Student: The target is an archaeal SHOCT domain-containing protein: MKLIEDVSSSDLAGLLSTIKALAPEIWSSSDRRLILPQRLEDLENPEYLDEIRAKIAKMRKLKDMLDCGRISQAEYMSCKASILLRP

The starting minibinder is: SEEDKILEKIEELVQEALEADSSKESAGKILSSVLELTLKLIKSRAKGGKKEKKIKTLKEKMDKLKEKAKNLDTRTIKKIIIIIWQYVAELFL

The two are predicted to dock like this:
């Protein structure tokens, strides 16, 4: 029985739908290239969790580079967006 | 900027949630913090009267999710945190 997924998936989907309905009023310029999964069972894939961990590790390296002066704030934000917003 | 600082805090909280030894109480607090920071980001951009009803609805849904999370296991709470974070990144980066 997947009771947790049934209840949590519906509530999470409702929350994300509400955020998405606000997006045209808060997001001023960029296109939105990625539609994220809205169901918790999509996260049961171990490859997806490994990808999330890898993204966070890459962002930590970028933060270290920013803190030591190797990249600018603008470069940091651009690289973070590139890591997070894959087509 | 202030949005950048909030985004970095959410990323730190997501990293904390991914730690294998996080407790259910800790994961629940992280979820609450991520939701509050997300609402702060949305409010900061969504100034104006026509958005107030949608923001109120958003807060109500966030409060409902926080309450239901008390009955969820830690793994499920962590998955919810990750999904919210990726959605926030899509909207604010």
């Amino acid at each position: 029985m997947k009771l947790i997924e049934d209840v949590s998936s519906s509530d999470l989907a409702g929350l994300l739908s509400t955020i998405k309905a606000l997006a045209p009023e808060i997001w001023s310029s960029s296109d939105r290239r990625l539609i994220l999964p809205q169901r918790l069972e999509d996260l049961e894939n171990p490859e997806y969790l490994d990808e999330i961990r890898a993204k966070i590790a890459k962002m930590r390296k970028l933060k270290d580079m920013l803190d030591c002066g190797r990249i600018s704030q603008a470069e940091y934000m651009s690289c973070k967006a590139s890591i997070l917003l894959r087509p | 900027s202030e949005e950048d600082k909030i985004l970095e805090k959410i990323e730190e909280l997501v990293q904390e949630a991914l730690e294998a030894d996080s407790s259910k109480e800790s994961a629940g607090k992280i979820l609450s913090s991520v939701l509050e920071l997300t609402l702060k980001l949305i409010k900061s951009r969504a100034k104006g009267g026509k958005k107030e009803k949608k923001i109120k609805t958003l807060k109500e849904k966030m409060d409902k999710l926080k309450e239901k999370a008390k009955n969820l296991d830690t793994r499920t709470i962590k998955k919810i945190i990750i999904i919210i974070w990726q959605y926030v990144a899509e909207l604010f980066l």

Tutor: All structures and binding effects here are computed by a model, not measured.

Student: What does T38V+A46S+F92Y do? Binder Thr38 grazes target Ile19, Ala46 has no steady partner, and Phe92 rests on target Ile26.

Tutor: Predicted affinity is essentially unchanged, so the start remains the reference. Tyr92 moves to target Trp27, perhaps trading one hydrophobic contact for another, while Val38 and Ser46 add nothing.

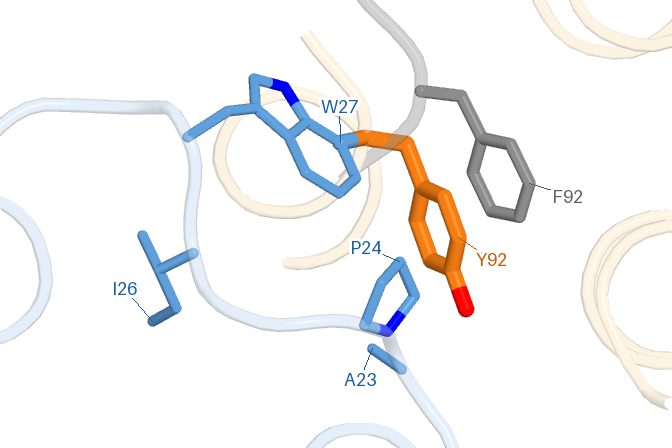
F92Y is shown near target Ile26 and Trp27, with the old side chain gray, the new one orange and target residues blue. Here and below, any dashes link polar atoms that lie close in one sampled model; a bond that most other predictions lack is treated as absent in the text.

Student: And V14F+M62F? Val14 brushes target Ile56, and Met62 lies against target Leu15.

Tutor: The modelled interface deteriorates, and both are dropped. The binder has no reliable placement, so contacts cannot explain this, though either ring might be too bulky.

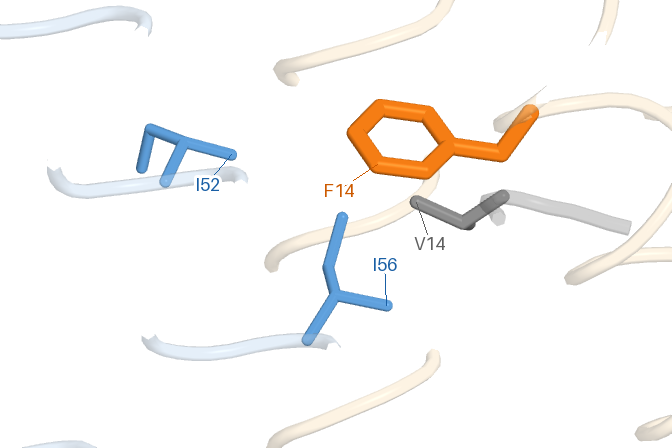
V14F is shown with target Ile52 and Ile56.

Student: How about D4T+L93Y? Asp4 skims target Gln73 and Met77, and the terminal Leu93 touches target Leu84.

Tutor: Predicted affinity increases, making this the reference. The binder shifts, and Tyr93 lies against target Ile56, Met59, Arg60 and Lys63, its backbone hydrogen-bonding to Tyr76 and Lys80. Thr4 has no steady contact, so the tyrosine's broad footprint is the likelier cause, though it is not isolated.

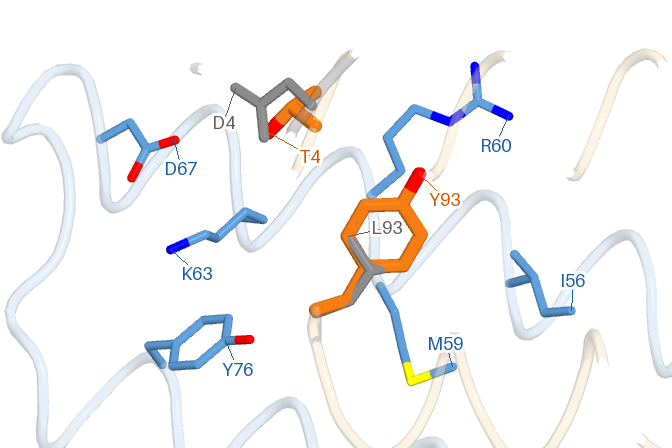
L93Y and D4T are shown with target Ile56, Met59, Arg60 and Lys63, the old binder laid onto the new pose.

Student: What about M62W+W85L? Met62 meets target Leu15, and Trp85 covers target Arg53 and Ile56.

Tutor: This is far less likely to bind, by the model, and is discarded. No dependable pose emerges. Crowding at 62 or lost surface at 85 could be responsible.

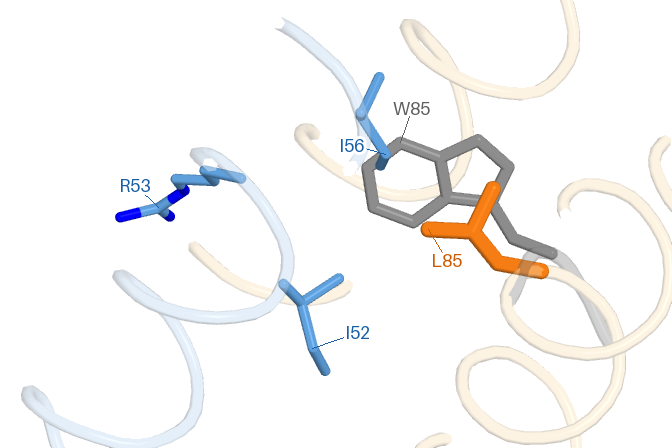
W85L is shown with target Ile52, Arg53 and Ile56.

Student: And K79I+L91F+Y93F? Lys79 touches target Leu40 and Leu43 and forms a salt bridge with Glu44. Leu91 meets target Ile19, Ile26 and Trp27, and Tyr93 lies by target Met59.

Tutor: It ranks worse, so the reference stays. The pose is too uncertain to blame any one substitution, even the loss of tyrosine's hydroxyl.

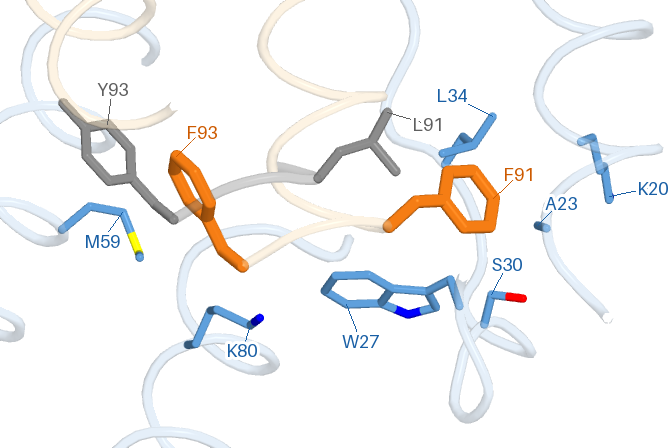
Y93F and L91F are shown with target Ala23, Trp27, Met59 and Lys80.

Student: What happens with L18K+T57K+Y93L? Leu18 contacts target Leu49, Thr57 has no steady partner, and Tyr93 spans target Ile56 to Lys63.

Tutor: Predicted affinity decreases sharply, with no trustworthy pose, and none is kept. Removing the ring may undo the earlier gain, but the starting design had Leu93 too, so the added lysines may also matter.

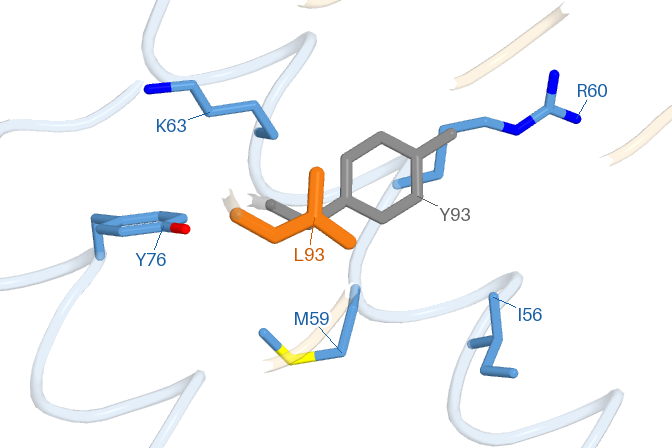
Y93L is shown with target Ile56, Met59, Arg60 and Lys63.

Student: And E11G+K51G+K54L? Glu11 pairs with target Arg60, and both lysines lean on target Leu22.

Tutor: These are predicted to impair binding and are dropped. Leu54 reaches target Ala21 as well as Leu22, but Gly51 hardly meets Leu22 and Gly11 loses the salt bridge. Glycine may also loosen the first helix.

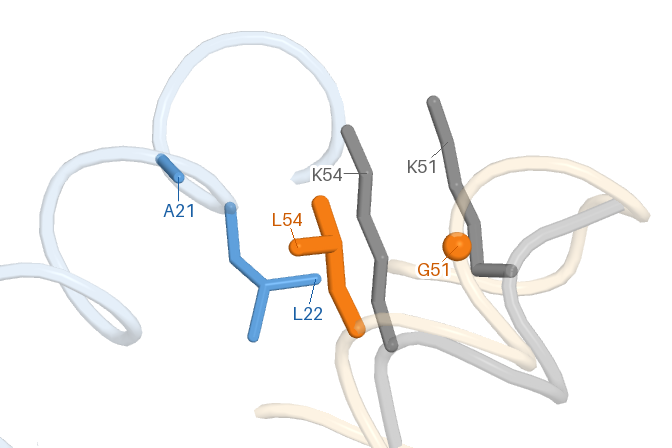
K54L and K51G are shown with target Ala21 and Leu22, the old binder laid onto the new pose.

Student: What of M62V+K79R? Met62 sits on target Leu15, and Lys79 touches target Leu40, Leu43 and Glu44.

Tutor: The ranking holds about level, and the reference stands. Val62 only grazes Leu15, while Arg79 keeps both leucines without the salt bridge. Neither weakened contact seems essential.

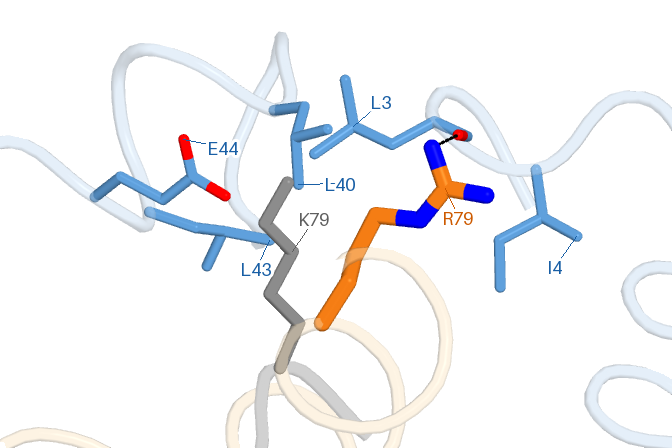
K79R is shown with target Leu40, Leu43 and Glu44.

Student: How about E11S+L72Q? Glu11 has its salt bridge to target Arg60, and Leu72 touches target Ser8.

Tutor: The modelled interface deteriorates, so neither stays. Ser11 merely brushes Arg60, and Gln72 skims target Asp6 and Val7. Both variants removing Glu11 rank worse, suggesting its charge helps, though neither isolates it.

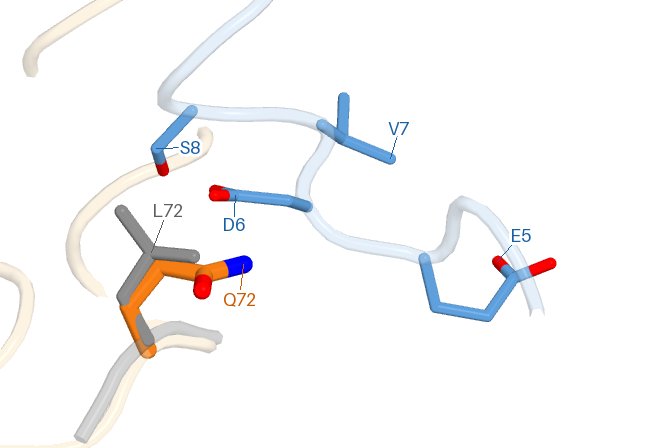
L72Q is shown with target Asp6, Val7 and Ser8, the old binder laid onto the new pose.

Student: And L58W+K79D? Leu58 nestles among target Leu15, Thr18, Ile19 and Leu22, while Lys79 pairs with target Glu44.

Tutor: Predicted affinity decreases, and both are rejected. The pose shifts, Trp58 loses Leu22, and Asp79 pairs with target Arg53 instead. The larger ring, or repulsion from Glu44, may displace the binder.

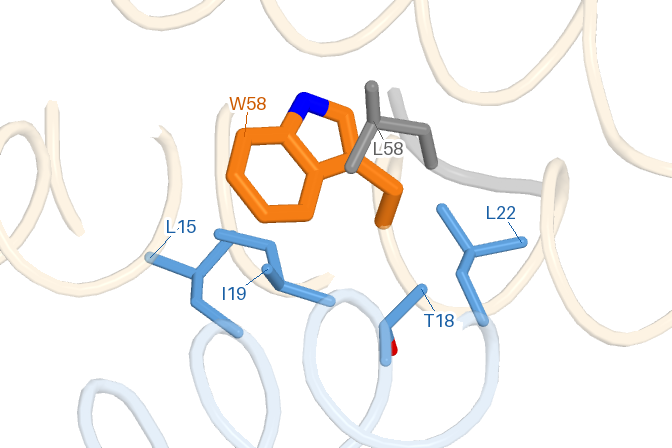
L58W is shown with target Leu15, Thr18, Ile19 and Leu22.

Student: What about L58E+A89T? Leu58 occupies that same patch, and Ala89 touches target Ile56.

Tutor: It ranks far worse and is set aside, with no credible pose. Burying a charge among hydrophobic residues is a plausible cost, though Thr89 could also crowd Ile56.

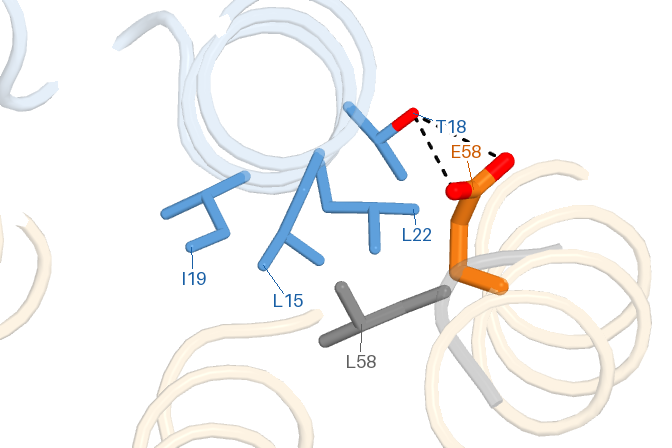
L58E is shown with target Leu15, Thr18, Ile19 and Leu22.

Student: And L91K+F92Y? Leu91 contacts target Ile19, Ile26 and Trp27, and Phe92 shares Ile26.

Tutor: By the model, binding is less likely, so the reference stays. Lys91 retains only Ile26, and Tyr92 has no steady partner. F92Y was tolerated earlier, albeit in another background, which points toward lysine suiting this greasy patch poorly.

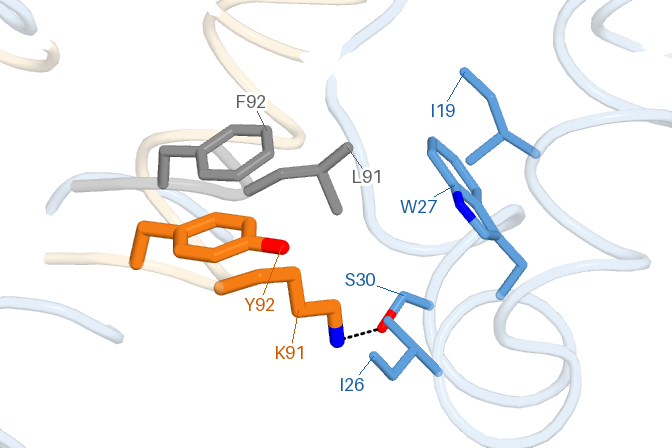
L91K and F92Y are shown with target Ile19, Ile26 and Trp27.

Student: What does R45V+W85Y+E90Q do? Arg45 touches target Ile26, and Trp85 target Arg53 and Ile56. Glu90 meets target Ile35 and Leu84, its backbone bonding to Lys80.

Tutor: Predicted affinity hardly moves, and none is adopted. Val45 keeps Ile26 and Tyr85 keeps Ile56. Gln90 adds target Leu34 and a hydrogen bond to Ile35's backbone, but several binder contacts with target Leu22 vanish, perhaps cancelling that gain.

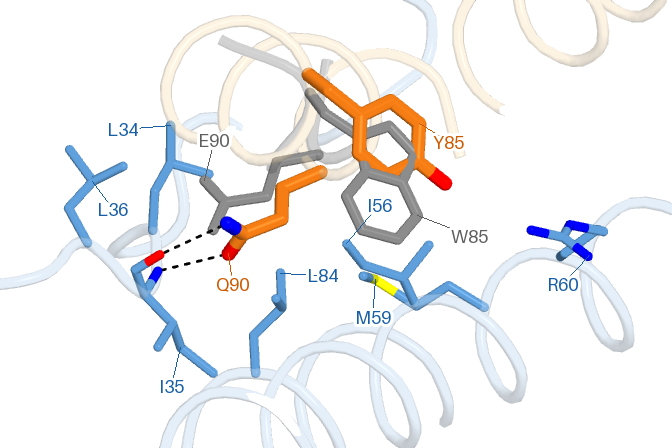
E90Q and W85Y are shown with target Leu34, Ile35, Ile56 and Leu84.

Student: And L18V+K54P+I84F? These positions touch target Leu49, Leu22 and Leu12, respectively.

Tutor: The variant ranks worse and is dropped. Val18 just grazes target Ile56, Pro54 keeps Leu22, and Phe84 moves to target Leu15, Leu16 and Ile19. Those contacts explain little, but proline may disrupt the third helix.

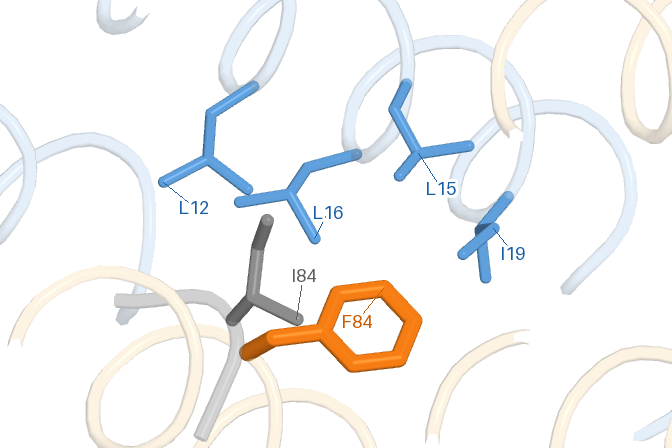
I84F is shown with target Leu12, Leu15, Leu16 and Ile19.

Student: How about L72M+T76K+E90Q? Leu72 touches target Ser8, Thr76 has no steady partner, and Glu90 lies by target Ile35 and Leu84.

Tutor: The modelled interface improves, and this becomes the reference. Met72 keeps Ser8, Lys76 brushes target Asp6 through Ser8, and Gln90 again bonds to Ile35's backbone. An amide can donate that bond where a carboxylate cannot, but E90Q brought no net gain before, so credit is uncertain.

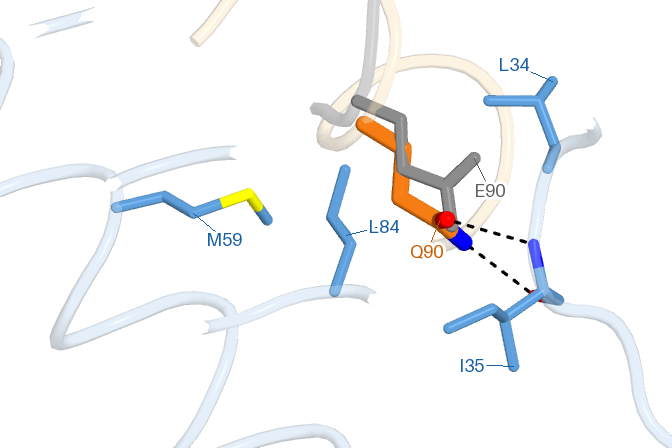
E90Q is shown with target Leu34, Ile35 and Leu84.

Student: And A46H+Q86I? Ala46 lacks a steady contact, while Gln86 touches target Ile52 and bonds to target Ile35's backbone.

Tutor: Together they are predicted to improve binding, and both carry forward. His46 rests on target Leu22 and hydrogen-bonds to its backbone. Ile86 gives up its bond but keeps Ile52. The new loop anchor or the better hydrophobic match could each help.

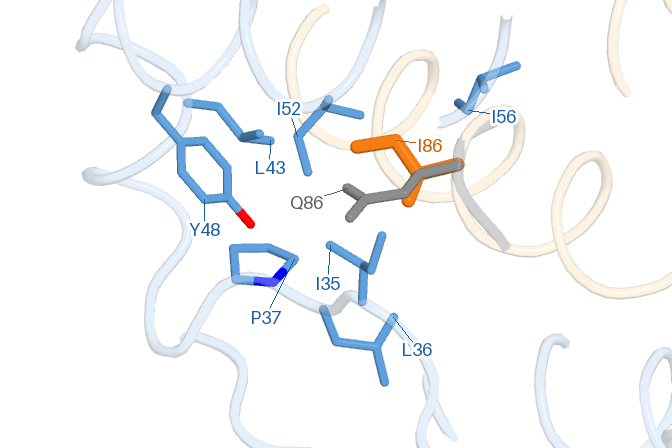
Q86I is shown with target Ile35, Pro37 and Ile52.

Student: What about K61R+K79L+Y87T? Lys61 touches target Gly14, Leu15 and Thr18, and Lys79 pairs with target Glu44. Tyr87 spans target Met1, Leu16, Lys20, Leu34 and Leu36, bonding to Leu16's backbone.

Tutor: There is little change in ranking, so the reference stands. Arg61 hydrogen-bonds to Thr18, Leu79 touches target Leu40 and Glu44, and Thr87 keeps only Leu16. Gains elsewhere may offset the lost ring, or it may matter less than its contacts suggest.

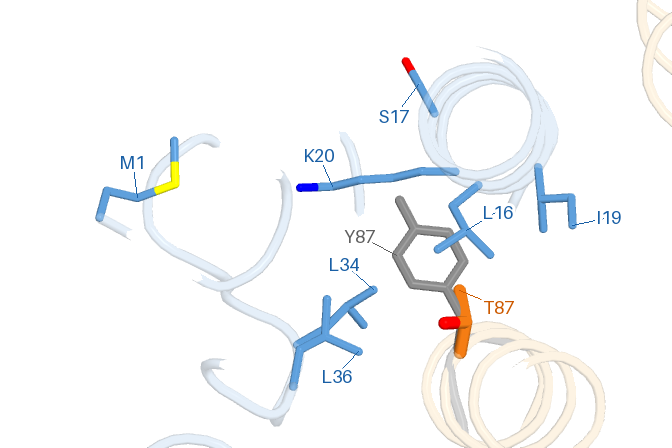
Y87T is shown with target Leu16, Lys20, Leu34 and Leu36.

Student: And K79L+I83L+Q90L? Lys79 and Ile83 share target Leu40 and Leu43, with Lys79 also pairing with Glu44. Gln90 meets target Leu34, Ile35 and Leu84.

Tutor: Predicted affinity increases, and all three are kept. Leu79 retains Leu40, Leu83 adds target Leu16 and Pro37, and Leu90 settles among target Leu36, Ile52, Lys55, Ile56 and Leu84. Broader hydrophobic burial probably outweighs the lost polar bonds.

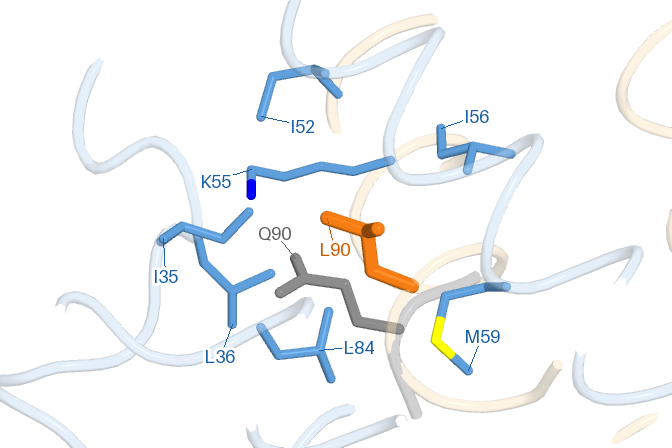
Q90L is shown with target Leu36, Ile52, Lys55, Ile56 and Leu84.

Student: Which design is best overall?

Tutor: That last variant, which ranks far above the start and has a confidently predicted interface: SEETKILEKIEELVQEALEADSSKESAGKILSSVLELTLKLIKSRHKGGKKEKKIKTLKEKMDKLKEKAKNMDTRKIKLIIILIWIYVALLFY

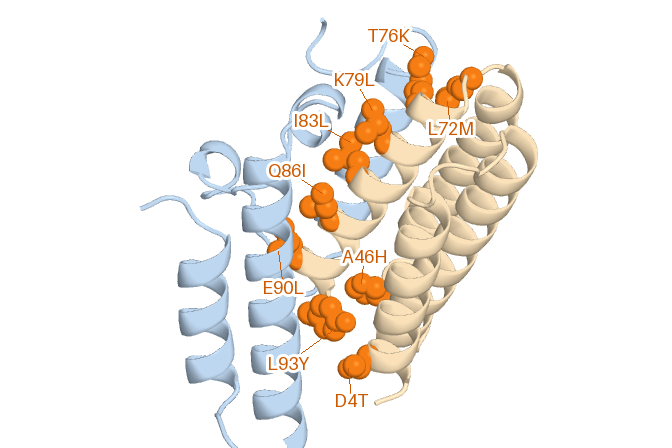
The final complex is shown with the target pale blue, the binder pale orange and side chains differing from the start as orange spheres.

Student: What does this target want from a binder?

Tutor: The predictions favor a largely hydrophobic fourth helix, though every substitution came in combination. Aliphatic side chains at 79, 80, 83, 86 and 90 cover target Leu12, Leu16, Pro37, Leu40, Leu43 and Ile52. An aromatic at 85 meets target Ile56, Leu91 lies by target Ala23 and Leu36, and Tyr93 rests on target Met59, Arg60 and Lys63.

Binder His46 and Leu58 hold target Leu22. Charges suit the rim, where binder Glu8 pairs with target Arg60, Lys64 and Lys68 with target Asp11, and Arg75 with target Glu44.

The predictions discourage charge at 58 or 91, aspartate at 79, large rings at 58 or 62, replacing Glu11 or Tyr93, and glycine or proline within helices.